This site on an NfeD-like C-terminal domain-containing protein from Actinomycetes poses a problem of mixed chemistry. Its strands and loops present aliphatic, aromatic and proline surfaces alongside charged side chains, so a binder has to cover the nonpolar parts without stranding a charge away from water. The binder here is a 119-residue nanobody. All structures and binding outcomes below come from computational prediction, and none is measured.

Target sequence: MSDEAVIGCVGVLVIGTRGAAGPGEVLVRVRGGSETFLAWSPEPLPAGATVLVIESRGTRQVDVSAWHDPVDL

Starting nanobody: EVKLVESGGGLVQPGGSLRLSCAASGFTLSDSMLGWYRQTPGKQRDLVADIMNTGLLYYGDSVKGRFTISRDNTKNTVYLQMNSLKPEDTAVYYCARDRVTARGRTLYWGQGTQVTVSS

Backbone model:
Amino acid sequence: MSDEAVIGCVGVLVIGTRGAAGPGEVLVRVRGGSETFLAWSPEPLPAGATVLVIESRGTRQVDVSAWHDPVDL
Amino acid sequence: EVKLVESGGGLVQPGGSLRLSCAASGFTLSDSMLGWYRQTPGKQRDLVADIMNTGLLYYGDSVKGRFTISRDNTKNTVYLQMNSLKPEDTAVYYCARDRVTARGRTLYWGQGTQVTVSS
């Protein structure tokens, strides 16, 4: 069951992703609070990275991409 | 020093069970995920199962419903209970700690333990 409410939300990786090799763990600001999900991305992203949830796989799994505040490099 | 020691491998018949153990030292389980990977000759190591800091679990599709990953923080040990084993599960199984930071990826492996499923 996909979770459409998380799509478009911003989160921070608690555990970095491993690209195709495996998921990480993301803390997402959603539903007026914070929730954790398994996170996938095409390329590895490190713990501490700010990410955007681009899709929900259901079962508390999401696809994320790197997200940079415009004032960051 | 980070150290991971796998045990529990062996020869079993199809349909059998094995329980793998990974004794960890040199780090706190709560600051990293631990996982089980497996490798057959000539292929890359494939992720079998992970346990995350918050207790979220991941299983590869080919093992979901048959394998269970768990941990015992008092023994600093991660387990893989493997049930309903198939010949396709034959591989060297590795416990791994994967830590991805802004400065790069640090990946620690154990020595591996052989699992052979054959009649």

Residues are numbered sequentially along each chain, not by an antibody scheme. Each mutant makes one replacement in the parent, meaning the best design up to that point, and is compared with it.

## Mutant 1: position 98

The first replacement is aspartate 98 to tyrosine in the binder's CDR3, where the aspartate rests against the target's Arg18. This variant is predicted to be a weaker binder than the parent and is set aside. It yields no reliable pose, but a bulky neutral ring plausibly suits the positive arginine less well than a small acid does.

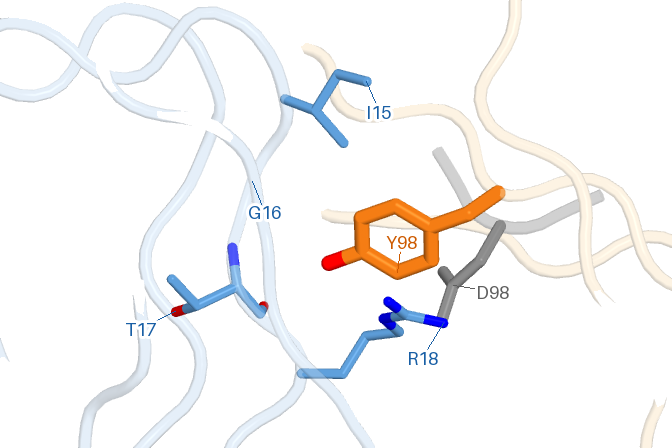
Aspartate 98 to tyrosine, laid onto the parent's pose, with the old side chain in gray, the new one in orange, and target Ile15, Gly16, Thr17 and Arg18 in blue. Dashes in these pictures mark polar contacts in a single prediction; the text goes by what most predictions agree on, which may be fewer bonds.

## Mutant 2: position 50

Aspartate 50 to asparagine alters the CDR2 residue that forms a salt bridge with target Arg18. Predicted binding after this replacement is worse than the parent's, so the aspartate stays. The mutant's placement is uncertain. Since the amide keeps nearly the same shape, the missing negative charge is the likely cause.

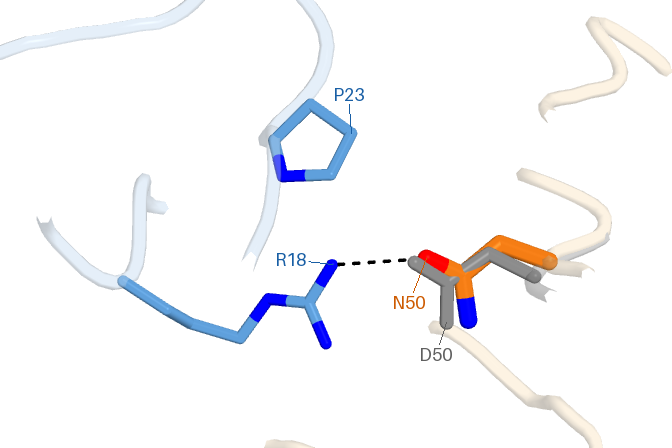
Aspartate 50 to asparagine, beside target Arg18 and Pro23.

## Mutant 3: position 50

Aspartate 50 to leucine puts a hydrocarbon in place of the same salt-bridge partner of target Arg18. I'd call this a predicted loss for binding, and the parent stands. No dependable complex emerges, but leucine can offer the arginine neither a countercharge nor a side-chain hydrogen bond, and its nonpolar surface apparently does not compensate.

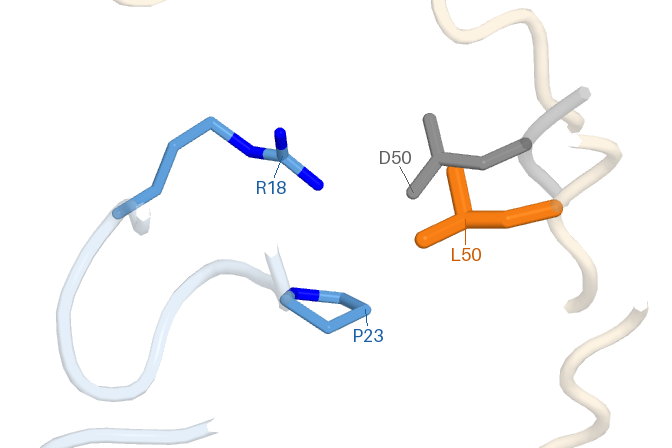
Aspartate 50 to leucine, beside target Arg18 and Pro23.

## Mutant 4: position 100

Valine 100 to leucine lengthens a CDR3 residue that lies against target Gly16 and Pro46 and shares a backbone-to-backbone hydrogen bond with Ala47. The mutant is expected to bind far better, and it becomes the parent.

Leu100 keeps the backbone bond and now covers target Pro44, Leu45 and Pro46. The Gly16 contact goes, as does the one between binder Arg105 and target Arg18. The extra carbon probably lets the side chain reach along this proline-rich loop and bury more nonpolar surface.

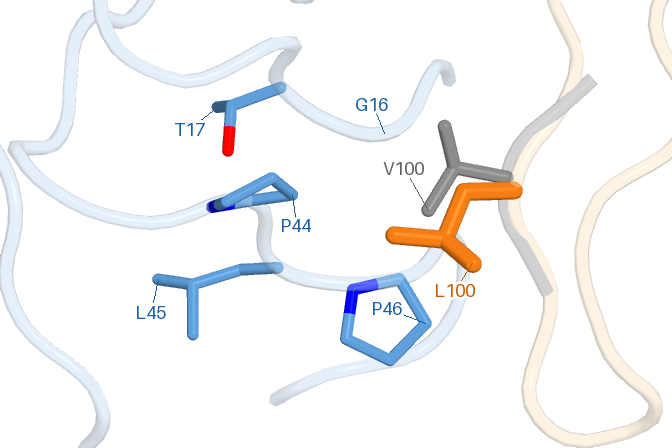
Valine 100 to leucine, with target Gly16, Thr17, Pro44, Leu45 and Pro46.

## Mutant 5: position 100

Leucine 100 to lysine brings a charge to the binder position that covers target Pro44, Leu45 and Pro46 and bonds to the Ala47 backbone. Modelled engagement of the target is greatly reduced relative to the parent, and leucine is retained. The mutant cannot be placed with confidence. Lysine has the reach, but its amine is presumably costly to strip of water against so nonpolar a loop.

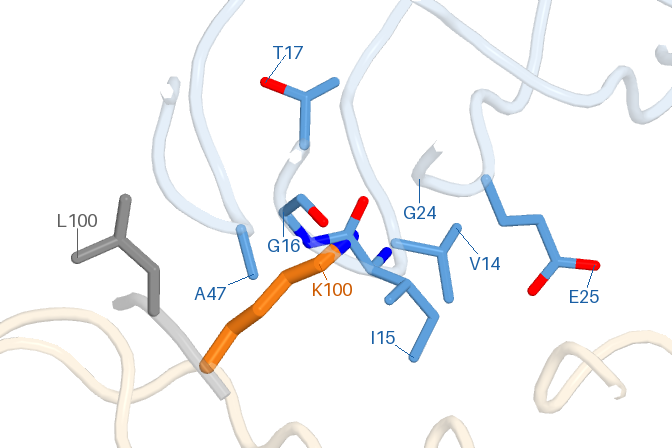
Leucine 100 to lysine, laid onto the parent's pose near target Val14 to Thr17, Gly24, Glu25 and Ala47.

## Mutant 6: position 50

Aspartate 50 to asparagine is now made in the binder carrying Leu100, again at the salt bridge to target Arg18. This variant is computed to be a far weaker binder than its parent and is dropped. With no trustworthy pose to inspect, the simplest reading is that the charge pair matters whether valine or leucine occupies position 100.

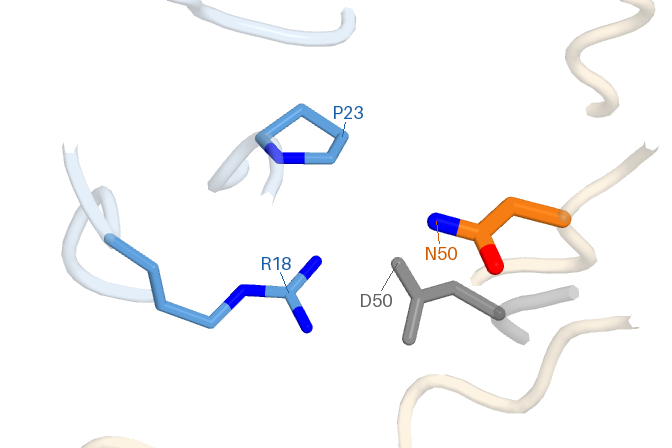
Aspartate 50 to asparagine, shown with target Arg18 and Pro23.

## Mutant 7: position 56

Leucine 56 to valine shortens a CDR2 side chain that lies across the target strand bearing Thr36, Phe37 and Leu38. Predicted binding is far worse than that of the parent, which stays. The model does not settle on a complex. Valine branches right next to the backbone and may be too short to cover the strand.

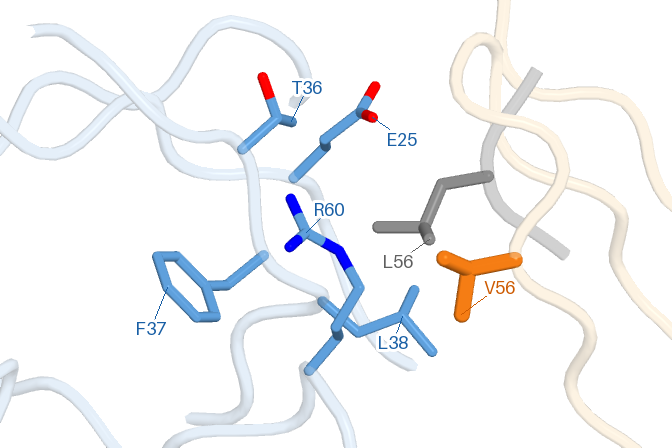
Leucine 56 to valine, with target Glu25, Thr36, Phe37, Leu38 and Arg60.

## Mutant 8: position 56

Leucine 56 to tyrosine enlarges the same binder side chain over target Thr36, Phe37 and Leu38. I'd call it a heavy loss in predicted binding, so leucine remains. The pose is again unresolved. Taken with valine, the result suggests a space of fairly specific shape, which a long, rigid ring may overfill.

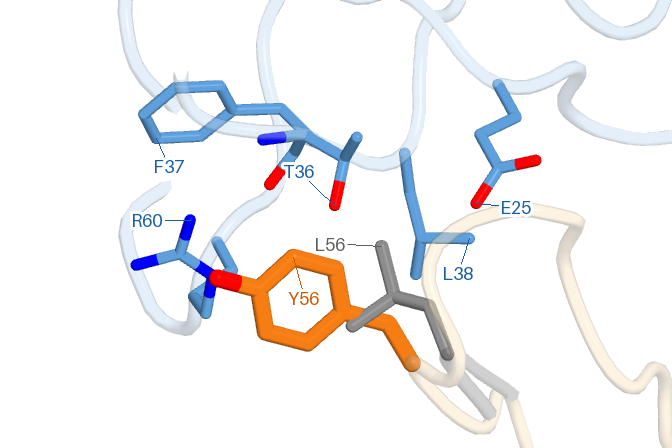
Leucine 56 to tyrosine, laid onto the parent's pose by target Glu25, Thr36 to Leu38 and Arg60.

## Mutant 9: position 101

Threonine 101 to proline changes a CDR3 residue that only grazes target Pro46 and Ala47. The mutant is expected to be a much poorer binder than the parent and is not kept. It has no convincing placement. Proline restricts the backbone and removes both an amide hydrogen and the hydroxyl, any of which could disturb the loop that presents Leu100.

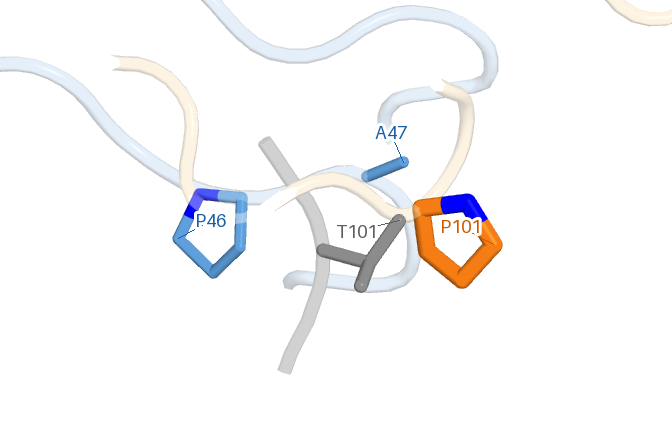
Threonine 101 to proline, laid onto the parent's pose near target Pro46 and Ala47.

## Mutant 10: position 53

Asparagine 53 to isoleucine makes a CDR2 residue nonpolar where it leans on target Ile15. Modelled engagement is comparable to that of the parent, which is retained. Ile53 still touches Ile15, and its backbone makes a hydrogen bond to target Glu25. A more hydrophobic side chain seems to bring no net benefit here.

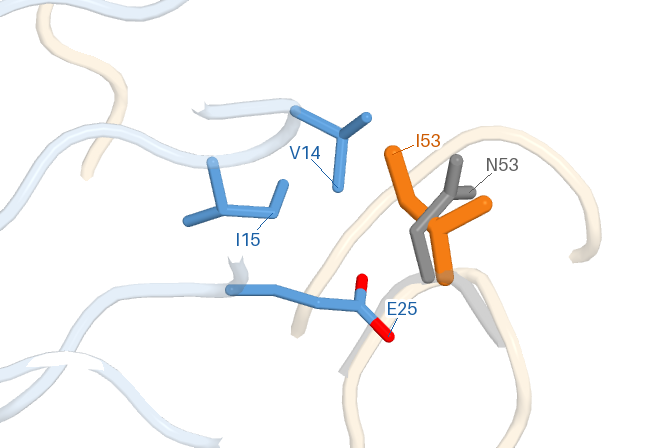
Asparagine 53 to isoleucine, with target Val14, Ile15 and Glu25.

## Mutant 11: position 101

Threonine 101 to aspartate adds a charge where the binder brushes target Pro46 and Ala47. This variant is about the same as the parent in predicted binding and is not carried forward. Asp101 makes the same marginal contacts, which suggests that another small polar side chain can stand in for threonine.

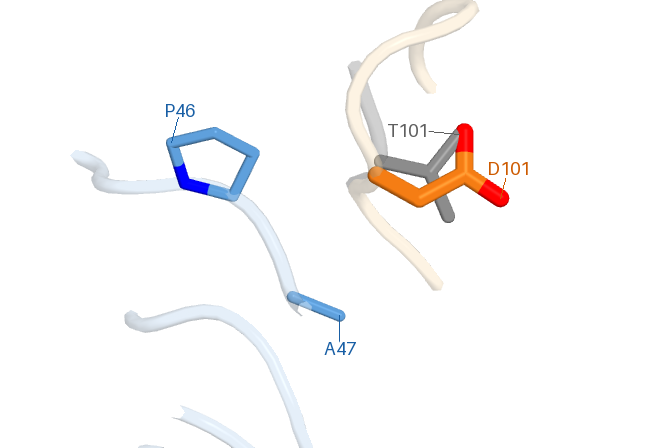
Threonine 101 to aspartate, near target Pro46 and Ala47.

## Mutant 12: position 57

Leucine 57 to tryptophan enlarges a CDR2 residue that has only a glancing contact with target Leu38. Computed binding is far worse than the parent's, and the replacement is dropped. Trp57 still hardly reaches Leu38, while binder Asn53 loses its contact with target Ile15. The large ring may act indirectly, by shifting CDR2.

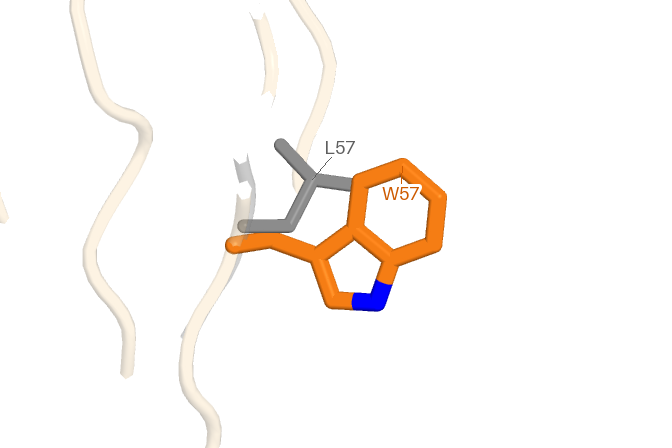
Leucine 57 to tryptophan, with no target residue close enough to be drawn.

## Mutant 13: position 101

Threonine 101 to valine swaps a hydroxyl for a methyl at the binder's light contact with target Pro46 and Ala47. On the prediction, I'd call this a large loss for binding, and threonine stays. No pose is reliable enough to read. Because valine matches threonine's shape and aspartate is tolerated, a side-chain oxygen may be what counts, perhaps by supporting the loop or facing water.

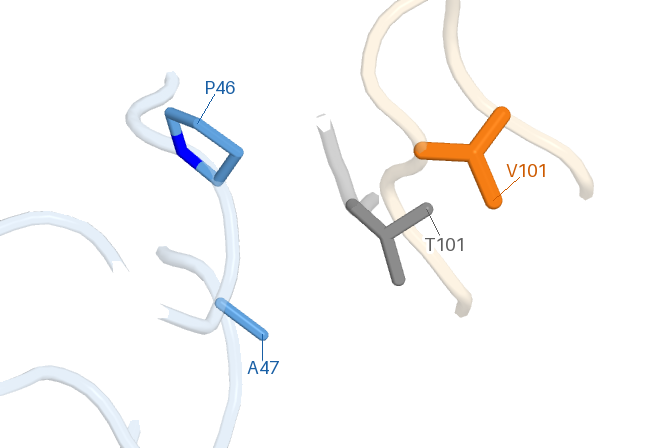
Threonine 101 to valine, laid onto the parent's pose near target Pro46 and Ala47.

## Mutant 14: position 52

Methionine 52 to arginine alters a CDR2 residue nestled among target Ile15, Pro23, Gly24, Glu25 and Leu38. The mutant is expected to bind far more poorly than the parent and is discarded. Its position on the target is undetermined. Although Glu25 could offer a countercharge, the surroundings are largely nonpolar and probably accommodate a bulky guanidinium group badly.

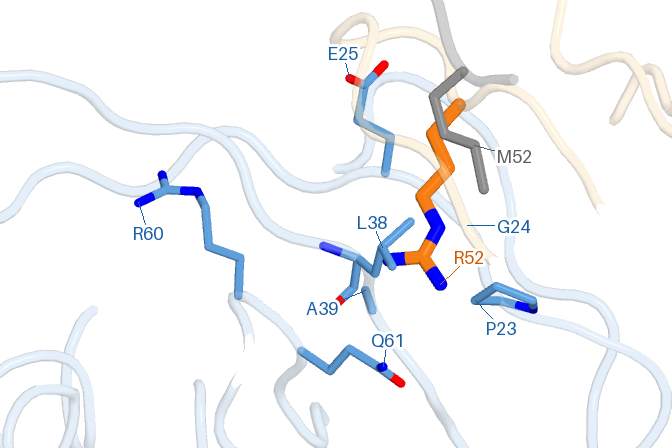
Methionine 52 to arginine, laid onto the parent's pose among target Pro23 to Glu25, Leu38, Ala39, Arg60 and Gln61.

## Mutant 15: position 54

Threonine 54 to serine removes a methyl from a CDR2 residue that presses against target Glu25 and hydrogen-bonds to it through both backbone and side chain. Modelled engagement improves, and this mutant, carrying Ser54 and Leu100, becomes the parent.

Ser54 keeps both hydrogen bonds, while its packing shifts from Glu25 to target Thr36. Losing the methyl may let the loop settle more comfortably around the carboxylate.

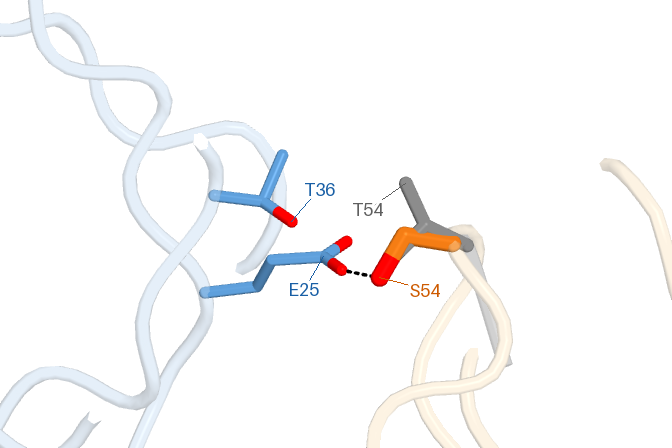
Threonine 54 to serine, with target Glu25 and Thr36.

## Mutant 16: position 56

Leucine 56 to glutamine puts a polar amide where the binder covers target Thr36, Phe37 and Leu38. This variant is predicted to be a far weaker binder than the parent and is not kept. Gln56 still meets Phe37 and Leu38 but leaves Thr36, and binder Asn53 loses both its contact with target Val14 and its backbone bond to Glu25. As with valine and tyrosine, a poorer fit on the strand is the likely cause, and here it seems to unsettle the nearby loop too.

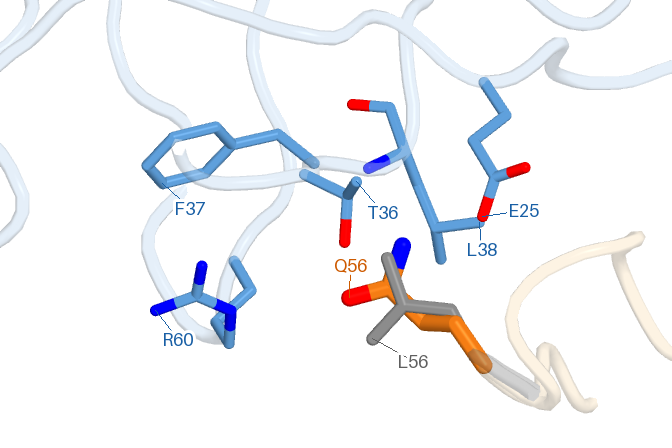
Leucine 56 to glutamine, with target Glu25, Thr36, Phe37, Leu38 and Arg60.

## Mutant 17: position 52

Methionine 52 to leucine keeps a nonpolar binder side chain amid target Ile15, Pro23, Gly24, Glu25 and Leu38. Computed binding is worse than the parent's, so methionine remains. Leu52 holds all of these contacts except Pro23. The longer, unbranched methionine probably reaches a part of the surface that leucine cannot.

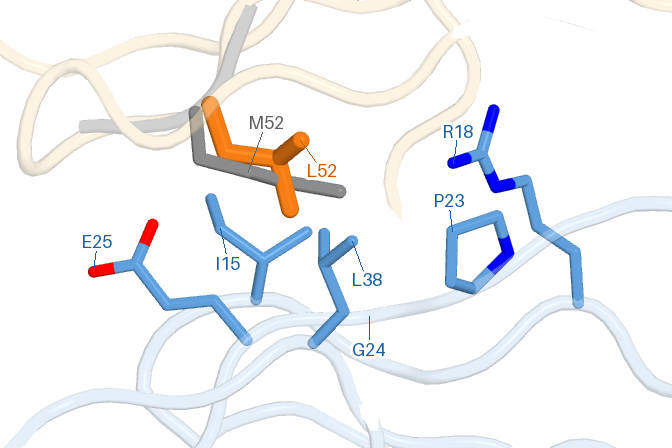
Methionine 52 to leucine, among target Ile15, Arg18, Pro23 to Glu25 and Leu38.

## Mutant 18: position 53

Asparagine 53 to serine shrinks a binder residue that, in this parent, touches target Val14 and Ile15 and bonds to Glu25 through its backbone. I'd call it a predicted win for binding, and Ser53 joins Ser54 and Leu100 in the parent.

Serine gives up the Val14 and Ile15 contacts, keeps the backbone bond and adds a side-chain hydrogen bond to Glu25. Given the neutral result with isoleucine, a well-placed donor for the carboxylate appears to be worth more here than nonpolar contact.

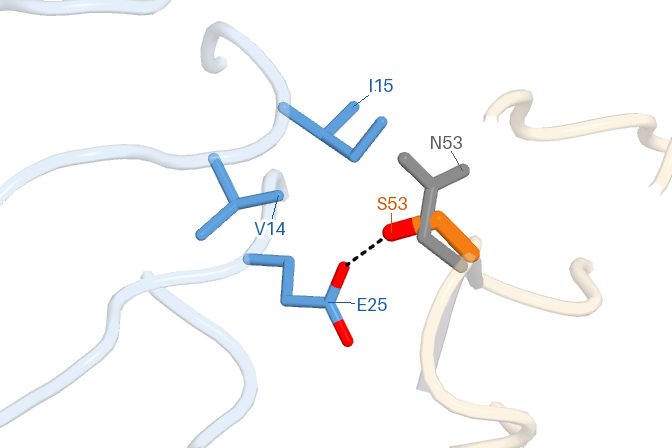
Asparagine 53 to serine, with target Val14, Ile15 and Glu25.

## Mutant 19: position 101

Threonine 101 to alanine trims the CDR3 side chain that skims target Pro46 and Ala47. Modelled engagement is greatly reduced relative to the parent, and threonine is retained. Ala101 touches the same residues just as lightly, so the contacts do not explain the result. It does fit a preference for a side-chain oxygen, which proline and valine also lack.

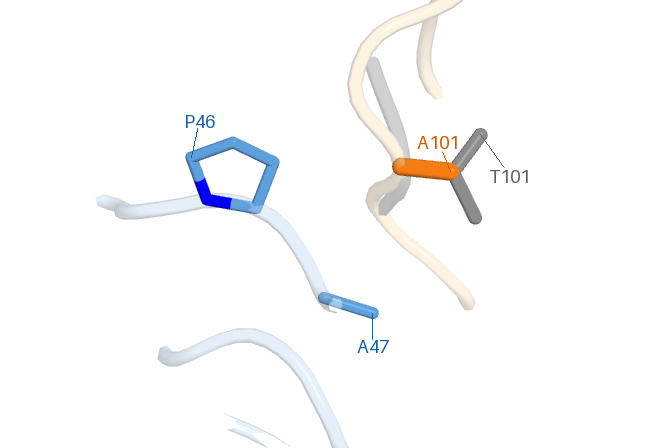
Threonine 101 to alanine, near target Pro46 and Ala47.

## The resulting design

The best design overall combines valine 100 to leucine, threonine 54 to serine and asparagine 53 to serine. It is predicted to bind far better than the start, and its interface is modelled with confidence.

Final nanobody: EVKLVESGGGLVQPGGSLRLSCAASGFTLSDSMLGWYRQTPGKQRDLVADIMSSGLLYYGDSVKGRFTISRDNTKNTVYLQMNSLKPEDTAVYYCARDRLTARGRTLYWGQGTQVTVSS

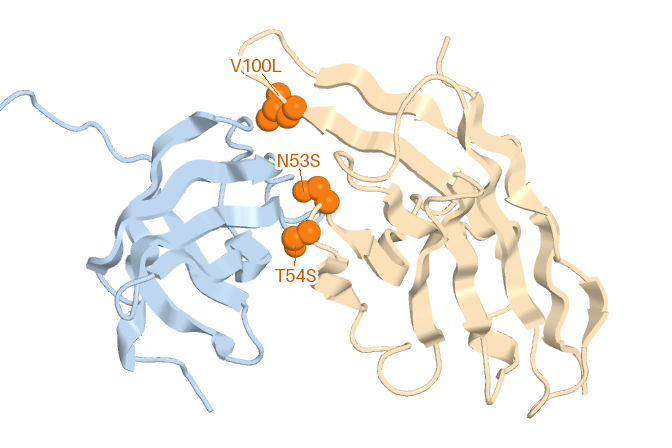
The whole final complex, with the target in pale blue, the binder in pale orange and the side chains that differ from the start as orange spheres.

## What this target wants

The predictions favor a binder that answers two target charges in different ways. Target Arg18 takes a salt bridge from binder Asp50, a hydrogen bond from framework Tyr37, and close contact from Met33 and Asp98. Target Glu25 takes backbone and side-chain hydrogen bonds from small hydroxyl residues, binder Ser53 and Ser54.

Around these, the predictions favor nonpolar side chains of matched length and shape: binder Met52 among target Ile15, Pro23 and Leu38, Leu56 on the strand from Thr36 to Leu38, and Leu100 on the loop from Pro44 to Pro46, with its backbone bonded to Ala47. Binder Tyr58 covers target Pro23, Leu38 and Trp40, although it, like Met33 and Tyr37, is never varied.

The replacements to avoid, by these predictions, are those that remove the binder's acid at 50 or 98, put a positive charge at 52 or 100, shorten the reach of Met52, or change the size or polarity of Leu56. Positions that scarcely meet the target also need care: the predictions disfavor a bulky ring at 57 and favor a small polar residue, threonine or aspartate, at 101.